User: The target is a helix-turn-helix domain-containing protein from Pseudomonas: MKNLNAVDYAEVFGRALRQRRKELGYSQEAIAEKAGVQRNYISSLERGKYQPTISVVFGLATALNYTPSELVAEVEKLLTAET

The starting design is an 87-residue minibinder: SAKDAIKAFFDAKLPEFIERLKTESKGKSKAEIRAVKDALADEFVDKLEAFVLSFGLSEKAYQKAMDKYQDTMMDILEEVVEELAAQ

Predicted starting complex, target first:
């Protein structure tokens, strides 16, 4: 049932999101307002509970002063560092 | 006050969760330690939210308290994960 080597994209995305948000000095509420989502959704993403939809990735990228490709590149960087 | 009570709850509970993280992570890989941390963080958030909601704060005050203490909890647990993974 379990794949112990399976990549946890939700966990990695959550770390990328949190790292950038803290780098910019924004609260979860501030990023949520900028991205048009609720704060508790940002909290859940940062804790690795959910994978974001592509539209959420695009909205979060803008709120984080990234292009969508830059945000995805940060996720890829963290994935590579883990493996 | 509500602020004082929430701080006291946080200060009392977080050390318990840190010890659980250390205990449940013994002999585990880094990926497994992160999974333990994620599960504990979810549990901590649920308990914190239930406690904070009991005070009937304004929406703004509720969000501010949750934002502050979730952020602090995550910083501390991530530091513990890094320490455990380095052993």
């Amino acid at each position: 049932m379990k794949n112990l080597n399976a990549v946890d994209y939700a966990e990695v995305f959550g770390r990328a999101l949190r790292q950038r948000r803290k780098e910019l000095g924004y609260s979860q509420e501030a990023i949520a307002e900028k991205a048009g989502v609720q704060r508790n959704y940002i909290s859940s993403l940062e804790r690795g509970k959910y994978q974001p939809t592509i539209s959420v990735v695009f909205g979060l990228a803008t709120a984080l002063n990234y292009t969508p490709s830059e945000l995805v590149a940060e996720v890829e960087k963290l994935l590579t560092a883990e493996t | 006050s509500a602020k004082d009570a929430i701080k006291a709850f946080f200060d009392a509970k977080l050390p318990e969760f840190i010890e659980r993280l250390k205990t449940e992570s013994k002999g585990k890989s880094k990926a497994e330690i992160r999974a333990v941390k994620d599960a504990l963080a979810d549990e901590f958030v649920d308990k914190l939210e239930a406690f904070v909601l009991s005070f009937g704060l304004s929406e703004k005050a509720y969000q501010k308290a949750m934002d502050k203490y979730q952020d602090t909890m995550m910083d501390i647990l991530e530091e513990v994960v890094e320490e455990l993974a380095a052993q």

Where do they meet?

Expert: Binder helices 2 and 3 lie against a mostly helical surface. It is rich in positive charge from target Arg15, Arg18, Arg21, Lys22, Arg39, Arg47 and Lys49, with acidic spots that include target Asp8, Glu11 and Glu82. All structures and binding effects described here are computed predictions, not laboratory measurements.

User: Each round mutates the reference, the best binder so far. What does Q70R do to the starting design?

Expert: Binder Gln70, on helix 3, hydrogen-bonds to target Arg39 and Ser43. The mutation is predicted to weaken binding greatly and is dropped. The variant cannot be placed reliably on the target, but a long, positive side chain beside target Arg39 would plausibly be repelled.

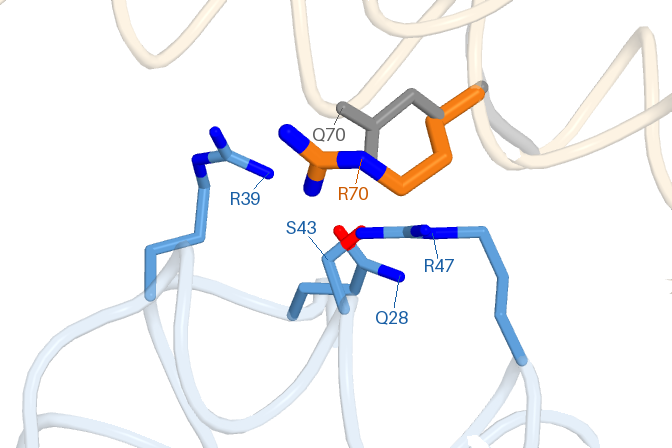
Q70R overlaid on the earlier pose near target Gln28, Arg39, Ser43 and Arg47, with the old side chain gray, the new one orange and target residues blue. In every panel, a dashed line is a polar contact in that particular model; the text follows the consensus of the predictions, so the two can differ.

User: What about R34T with D42Y?

Expert: Both sit on helix 2. Binder Arg34 forms salt bridges with target Glu11 and Glu82 and rests against Arg15, while binder Asp42 pairs with target Arg47 and touches Lys49. The variant comes out behind in the prediction, so the reference stands. Its pose is uncertain; losing charge pairs may be the cost, though neither mutation can be singled out.

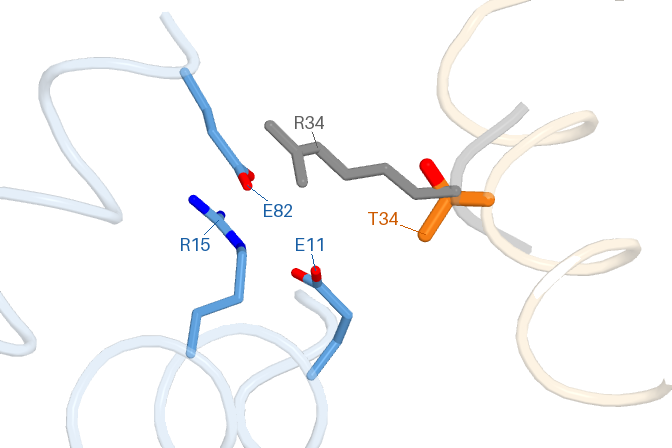
R34T beside target Glu11, Arg15 and Glu82.

User: And D38K with D42N?

Expert: Binder Asp38, on helix 2, sits near the like charge of target Glu11, and binder Asp42 pairs with target Arg47. Together the mutations are predicted to strengthen binding greatly, and both enter the reference. The new lysine forms a salt bridge with target Asp8, lies against Glu11 and hydrogen-bonds to the Gly48 backbone. The asparagine hydrogen-bonds to the side chain and backbone of target Arg47. Turning repulsion into attraction probably helps, although this round does not separate the mutations.

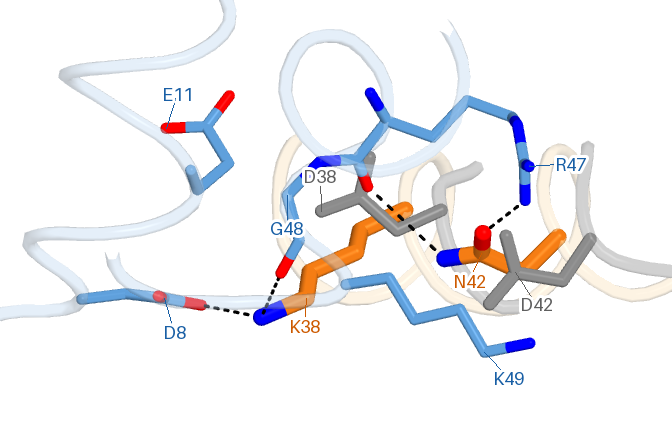
D38K and D42N with target Asp8, Glu11, Arg47, Gly48 and Lys49.

User: How do K38Y and N42Q fare?

Expert: Binder Lys38 and Asn42 make the contacts just described, around target Asp8, Arg47 and Gly48. This pair comes out far behind in the prediction and is discarded. No dependable pose emerges, but tyrosine lacks the charge for a salt bridge, and glutamine may be too long for the same hydrogen bonds.

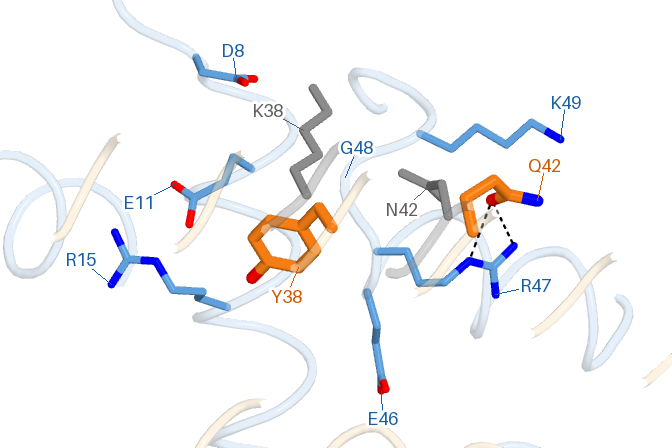
K38Y and N42Q near target Asp8, Glu11, Arg47 and Gly48.

User: What happens with N42D and Q63N?

Expert: Binder Asn42 hydrogen-bonds to target Arg47, and binder Gln63, on helix 3, to target Arg39. Predicted binding is about the same, so neither is kept. The aspartate regains its salt bridge with target Arg47, and the shorter asparagine still reaches Arg39, suggesting an exchange of comparable contacts.

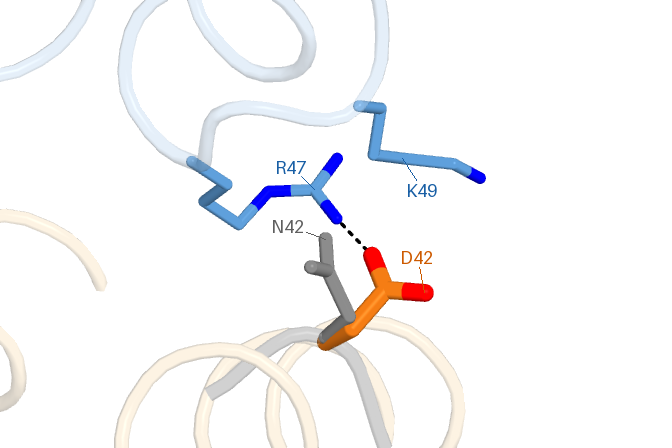
N42D next to target Arg47 and Lys49.

User: What about D46L with M66W?

Expert: Binder Asp46, on helix 2, only grazes target Lys49, as binder Met66, on helix 3, does target Arg39. The variant comes out level in the prediction, leaving the reference in place. The leucine finds no lasting contact, while the tryptophan leans on target Arg39. That arginine gains salt bridges with binder Glu59 and Asp67 but loses its hydrogen bond to binder Gln63, so the changes may offset each other.

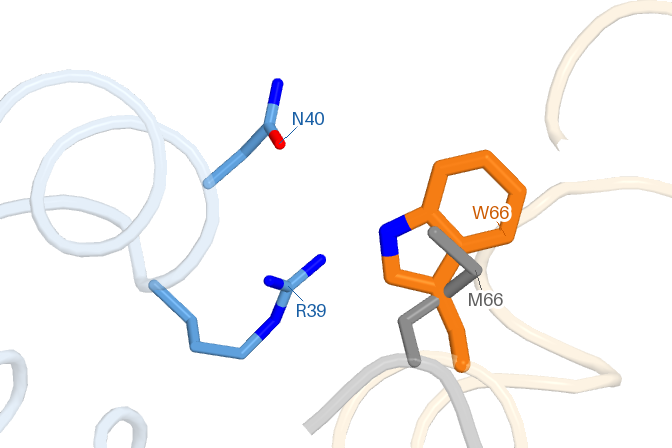
M66W beside target Arg39 and Asn40.

User: And M74S alone?

Expert: Binder Met74, on helix 3, lies against target Arg18 and Arg47. Predicted binding hardly changes, and methionine stays. Serine touches only target Arg18, which suggests that the longer side chain's packing adds little.

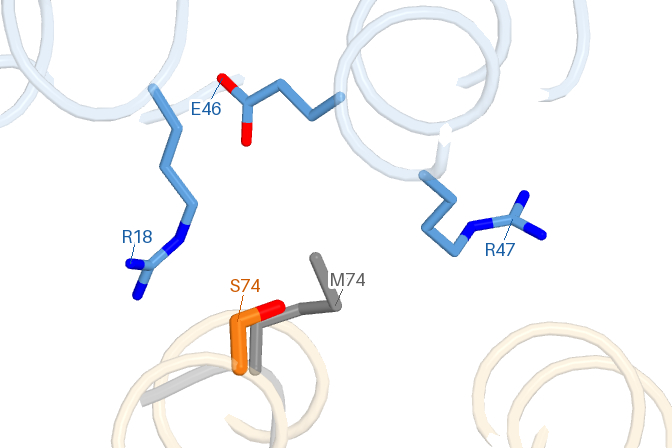
M74S with target Arg18, Glu46 and Arg47.

User: What does Q70E do?

Expert: In the current reference, binder Gln70 hydrogen-bonds to target Ser43. The mutation is predicted to improve binding and is carried forward. Glutamate keeps that bond, adds one to target Gln28 and forms salt bridges with target Arg39 and Arg47. It supplies negative charge with almost no change in shape, and the attraction apparently outweighs having target Glu46 nearby.

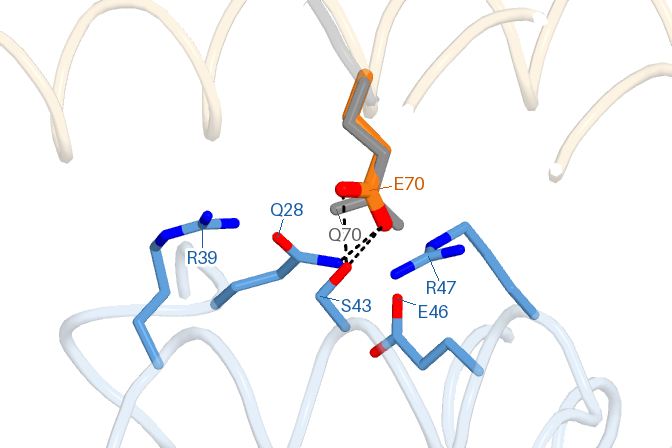
Q70E among target Gln28, Arg39, Ser43, Glu46 and Arg47.

User: How about K38L with D71T?

Expert: Binder Lys38 pairs with target Asp8, while binder Asp71, on helix 3, forms salt bridges with target Arg18, Arg21 and Lys22. The combination is predicted to impair binding and is set aside. Leucine rests against target Glu11 and Arg47, and threonine merely brushes target Arg18, Arg21 and Gln28. Both positions lose their charge pairing, which probably explains the decline, in unknown shares.

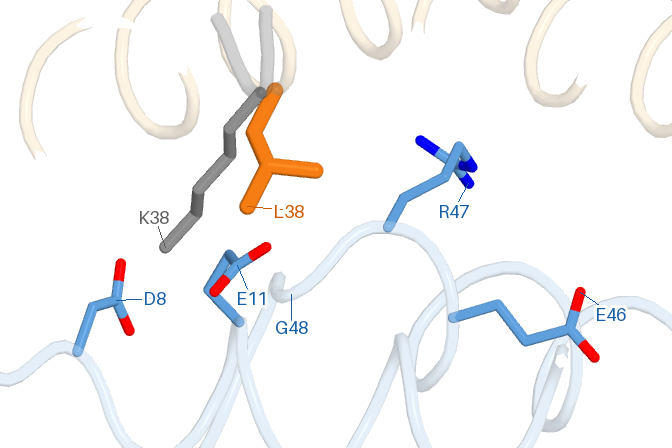
K38L near target Asp8, Glu11, Arg47 and Gly48.

User: And D67R with E70Y?

Expert: Binder Asp67, on helix 3, hydrogen-bonds to the backbone of target Gln28 and Glu29, and binder Glu70 bridges target Arg39 and Arg47. The variant comes out behind in the prediction, so the reference holds. The arginine pairs with target Glu29, and the tyrosine hydrogen-bonds to target Glu46 while contacting Arg18, Gln28 and Arg47. These contacts seem not to repay the lost backbone bonds and salt bridges.

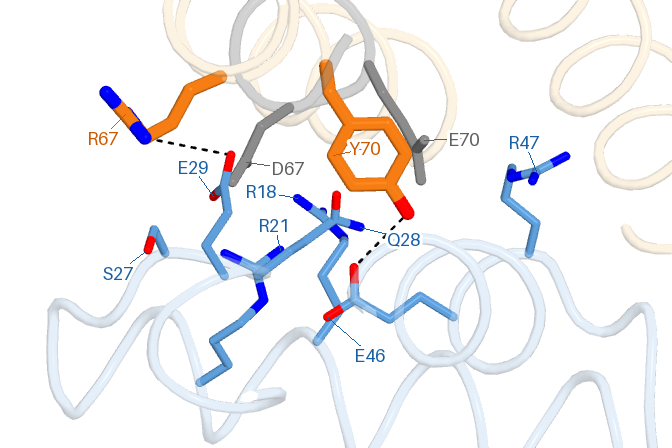
E70Y and D67R with target Arg18, Ser27, Gln28, Glu29, Glu46 and Arg47.

User: What comes of Q63M with D71M?

Expert: Binder Gln63 hydrogen-bonds to target Arg39, and binder Asp71 pairs with target Arg18, Arg21 and Lys22. These mutations are predicted to weaken binding sharply, and neither is kept. Binder Met63 touches target Glu29 and Arg39 without the hydrogen bond, while binder Met71 retains only its backbone's bond to target Arg18. Removing the acid from that positive cluster is the likely cost, though it is not tested alone.

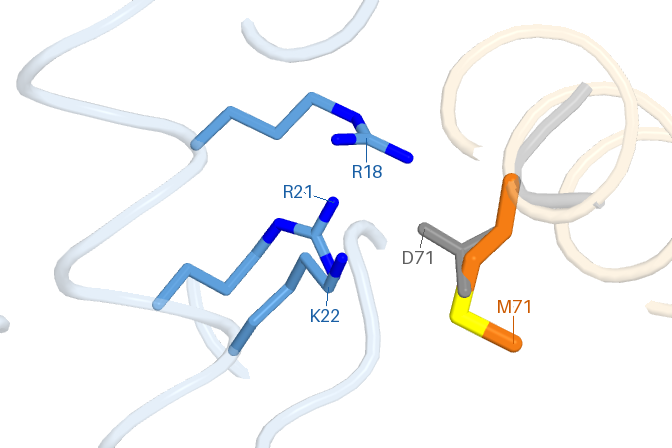
D71M facing target Arg18, Arg21 and Lys22.

User: What about R34Y and V45W?

Expert: Binder Arg34 contacts target Glu11 and Arg15 and pairs with Glu82; binder Val45, on helix 2, touches target Arg47. The prediction is roughly a tie, and the reference is unchanged. Tyrosine still lies against target Glu11 and Arg15, and tryptophan against Arg47. Salt bridges to target Glu82 disappear, but binder Lys37 now pairs with target Glu11, perhaps compensating.

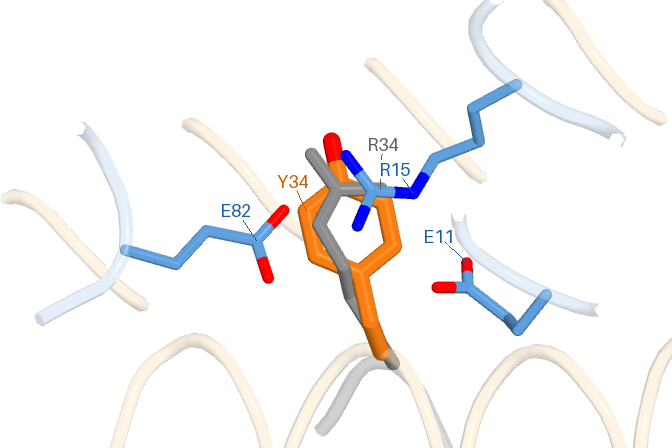
R34Y beside target Glu11, Arg15 and Glu82.

User: How do D67H and D75Y fare?

Expert: Binder Asp67 holds the backbone of target Gln28 and Glu29, and binder Asp75, further along helix 3, pairs with target Arg18 and Lys22. The pair is predicted to impair binding and is dropped. Histidine contacts target Ser27 and Gln28 without those backbone bonds, and tyrosine scarcely reaches target Arg18. Losing either acid could be responsible.

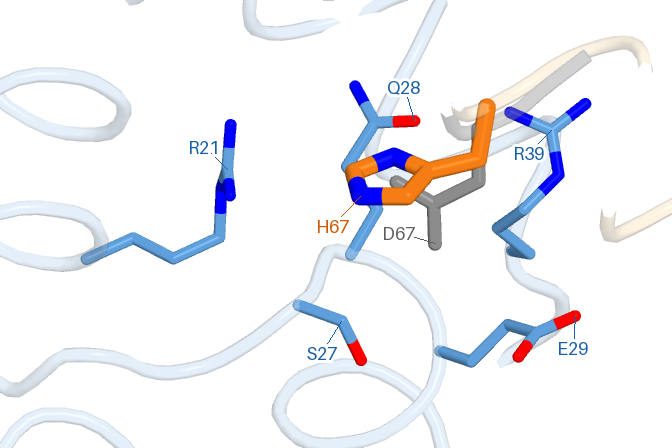
D67H near target Ser27, Gln28, Glu29 and Arg39.

User: What does M74D do?

Expert: Binder Met74 still rests on target Arg18 and Arg47. Aspartate comes out about even in the prediction and is not adopted. It forms a salt bridge with target Arg18, but binder Asp71 loses its own with target Lys22, so extra charge here may just redistribute the pairing.

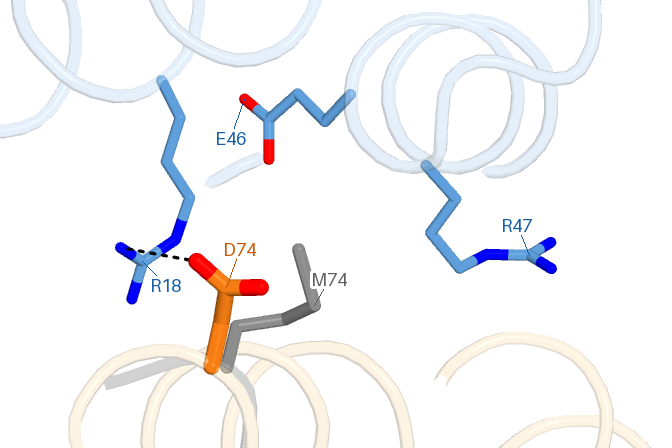
M74D with target Arg18, Glu46 and Arg47.

User: And Q63N with A85M?

Expert: Binder Gln63 hydrogen-bonds to target Arg39, while binder Ala85, near the end of helix 3, has no consistent partner. This variant comes out ahead in the prediction and becomes the reference. Asparagine preserves the contacts with target Arg39, and methionine reaches target Glu82. The added packing is a plausible cause, since Q63N brings no gain alongside N42D, but neither mutation is isolated.

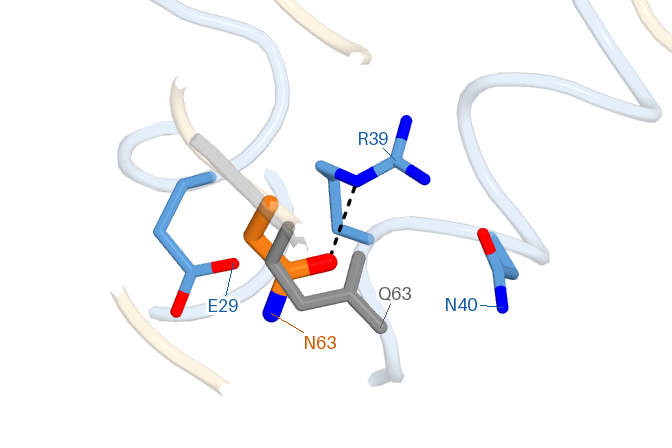
Q63N beside target Glu29, Arg39 and Asn40.

User: What does M74S do on this reference?

Expert: Binder Met74 again touches target Arg18 and Arg47. Predicted binding is essentially unchanged, so methionine remains. Serine keeps only the contact with target Arg18, again suggesting a tolerant position.

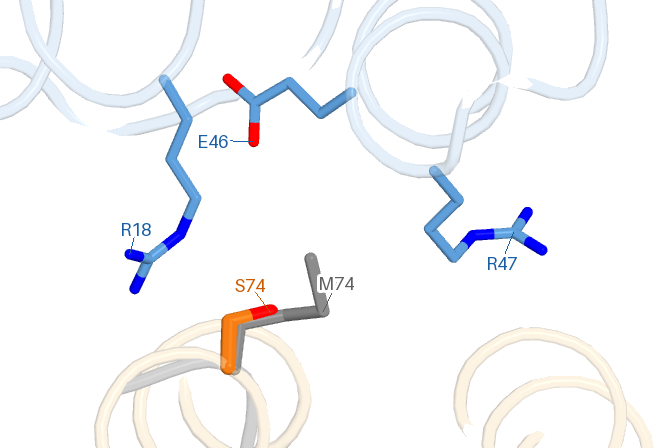
M74S near target Arg18, Glu46 and Arg47.

User: How about N42E with E70K?

Expert: Binder Asn42 hydrogen-bonds to target Arg47, and binder Glu70 pairs with target Arg39 and Arg47. The variant comes out far behind in the prediction and is discarded. The new glutamate pairs with target Arg47, while the lysine hydrogen-bonds to target Asn40 and Ser43 but brings positive charge close to Arg47. That charge reversal is the likelier cause, given the result for Q70R alone.

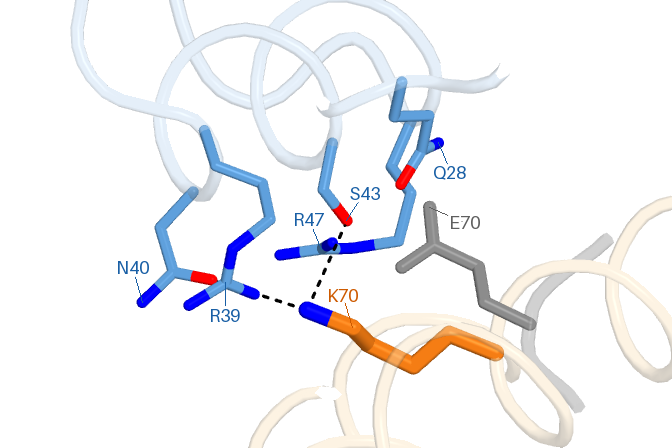
E70K among target Gln28, Arg39, Asn40, Ser43 and Arg47.

User: Which design is best overall?

Expert: The one carrying D38K, D42N, Q63N, Q70E and A85M, which comes out far ahead of the start in the prediction, with a confidently modelled interface: SAKDAIKAFFDAKLPEFIERLKTESKGKSKAEIRAVKKALANEFVDKLEAFVLSFGLSEKAYNKAMDKYEDTMMDILEEVVEELMAQ

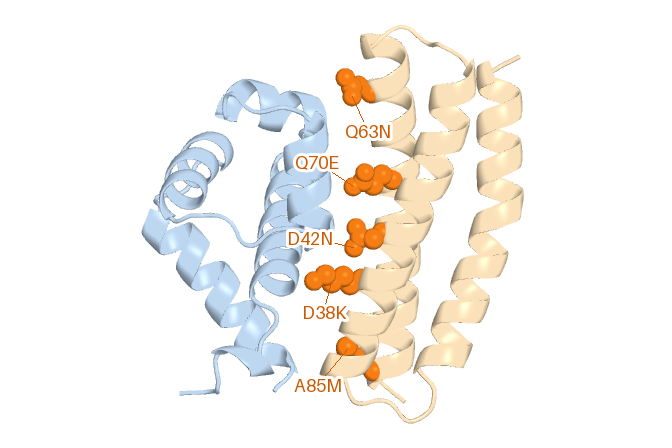
The final complex, with the target pale blue, the binder pale orange and side chains that differ from the start as orange spheres.

User: So what does this target want from a binder?

Expert: The predictions favor an acidic face on binder helix 3. The clearest case is binder Glu70, between target Arg39 and Arg47. Paired mutations also support binder Asp71 and Asp75 against the positive cluster around target Arg18, and binder Asp67 against the backbone of target Gln28 and Glu29.

On helix 2, they favor lysine at binder position 38, facing target Asp8, and a short asparagine or aspartate at binder position 42, facing target Arg47. An amide at binder position 63 suits target Arg39, and methionine at binder position 85 may add useful packing. Binder position 74 accepts methionine, serine or aspartate, while aromatic rings at binder positions 34, 45 and 66 bring no predicted gain in the combinations tried.

Above all, the predictions argue against positive charge at binder position 70. They also disfavor variants that trade the salt bridges of binder Lys38, Asp71 or Asp75 for uncharged side chains.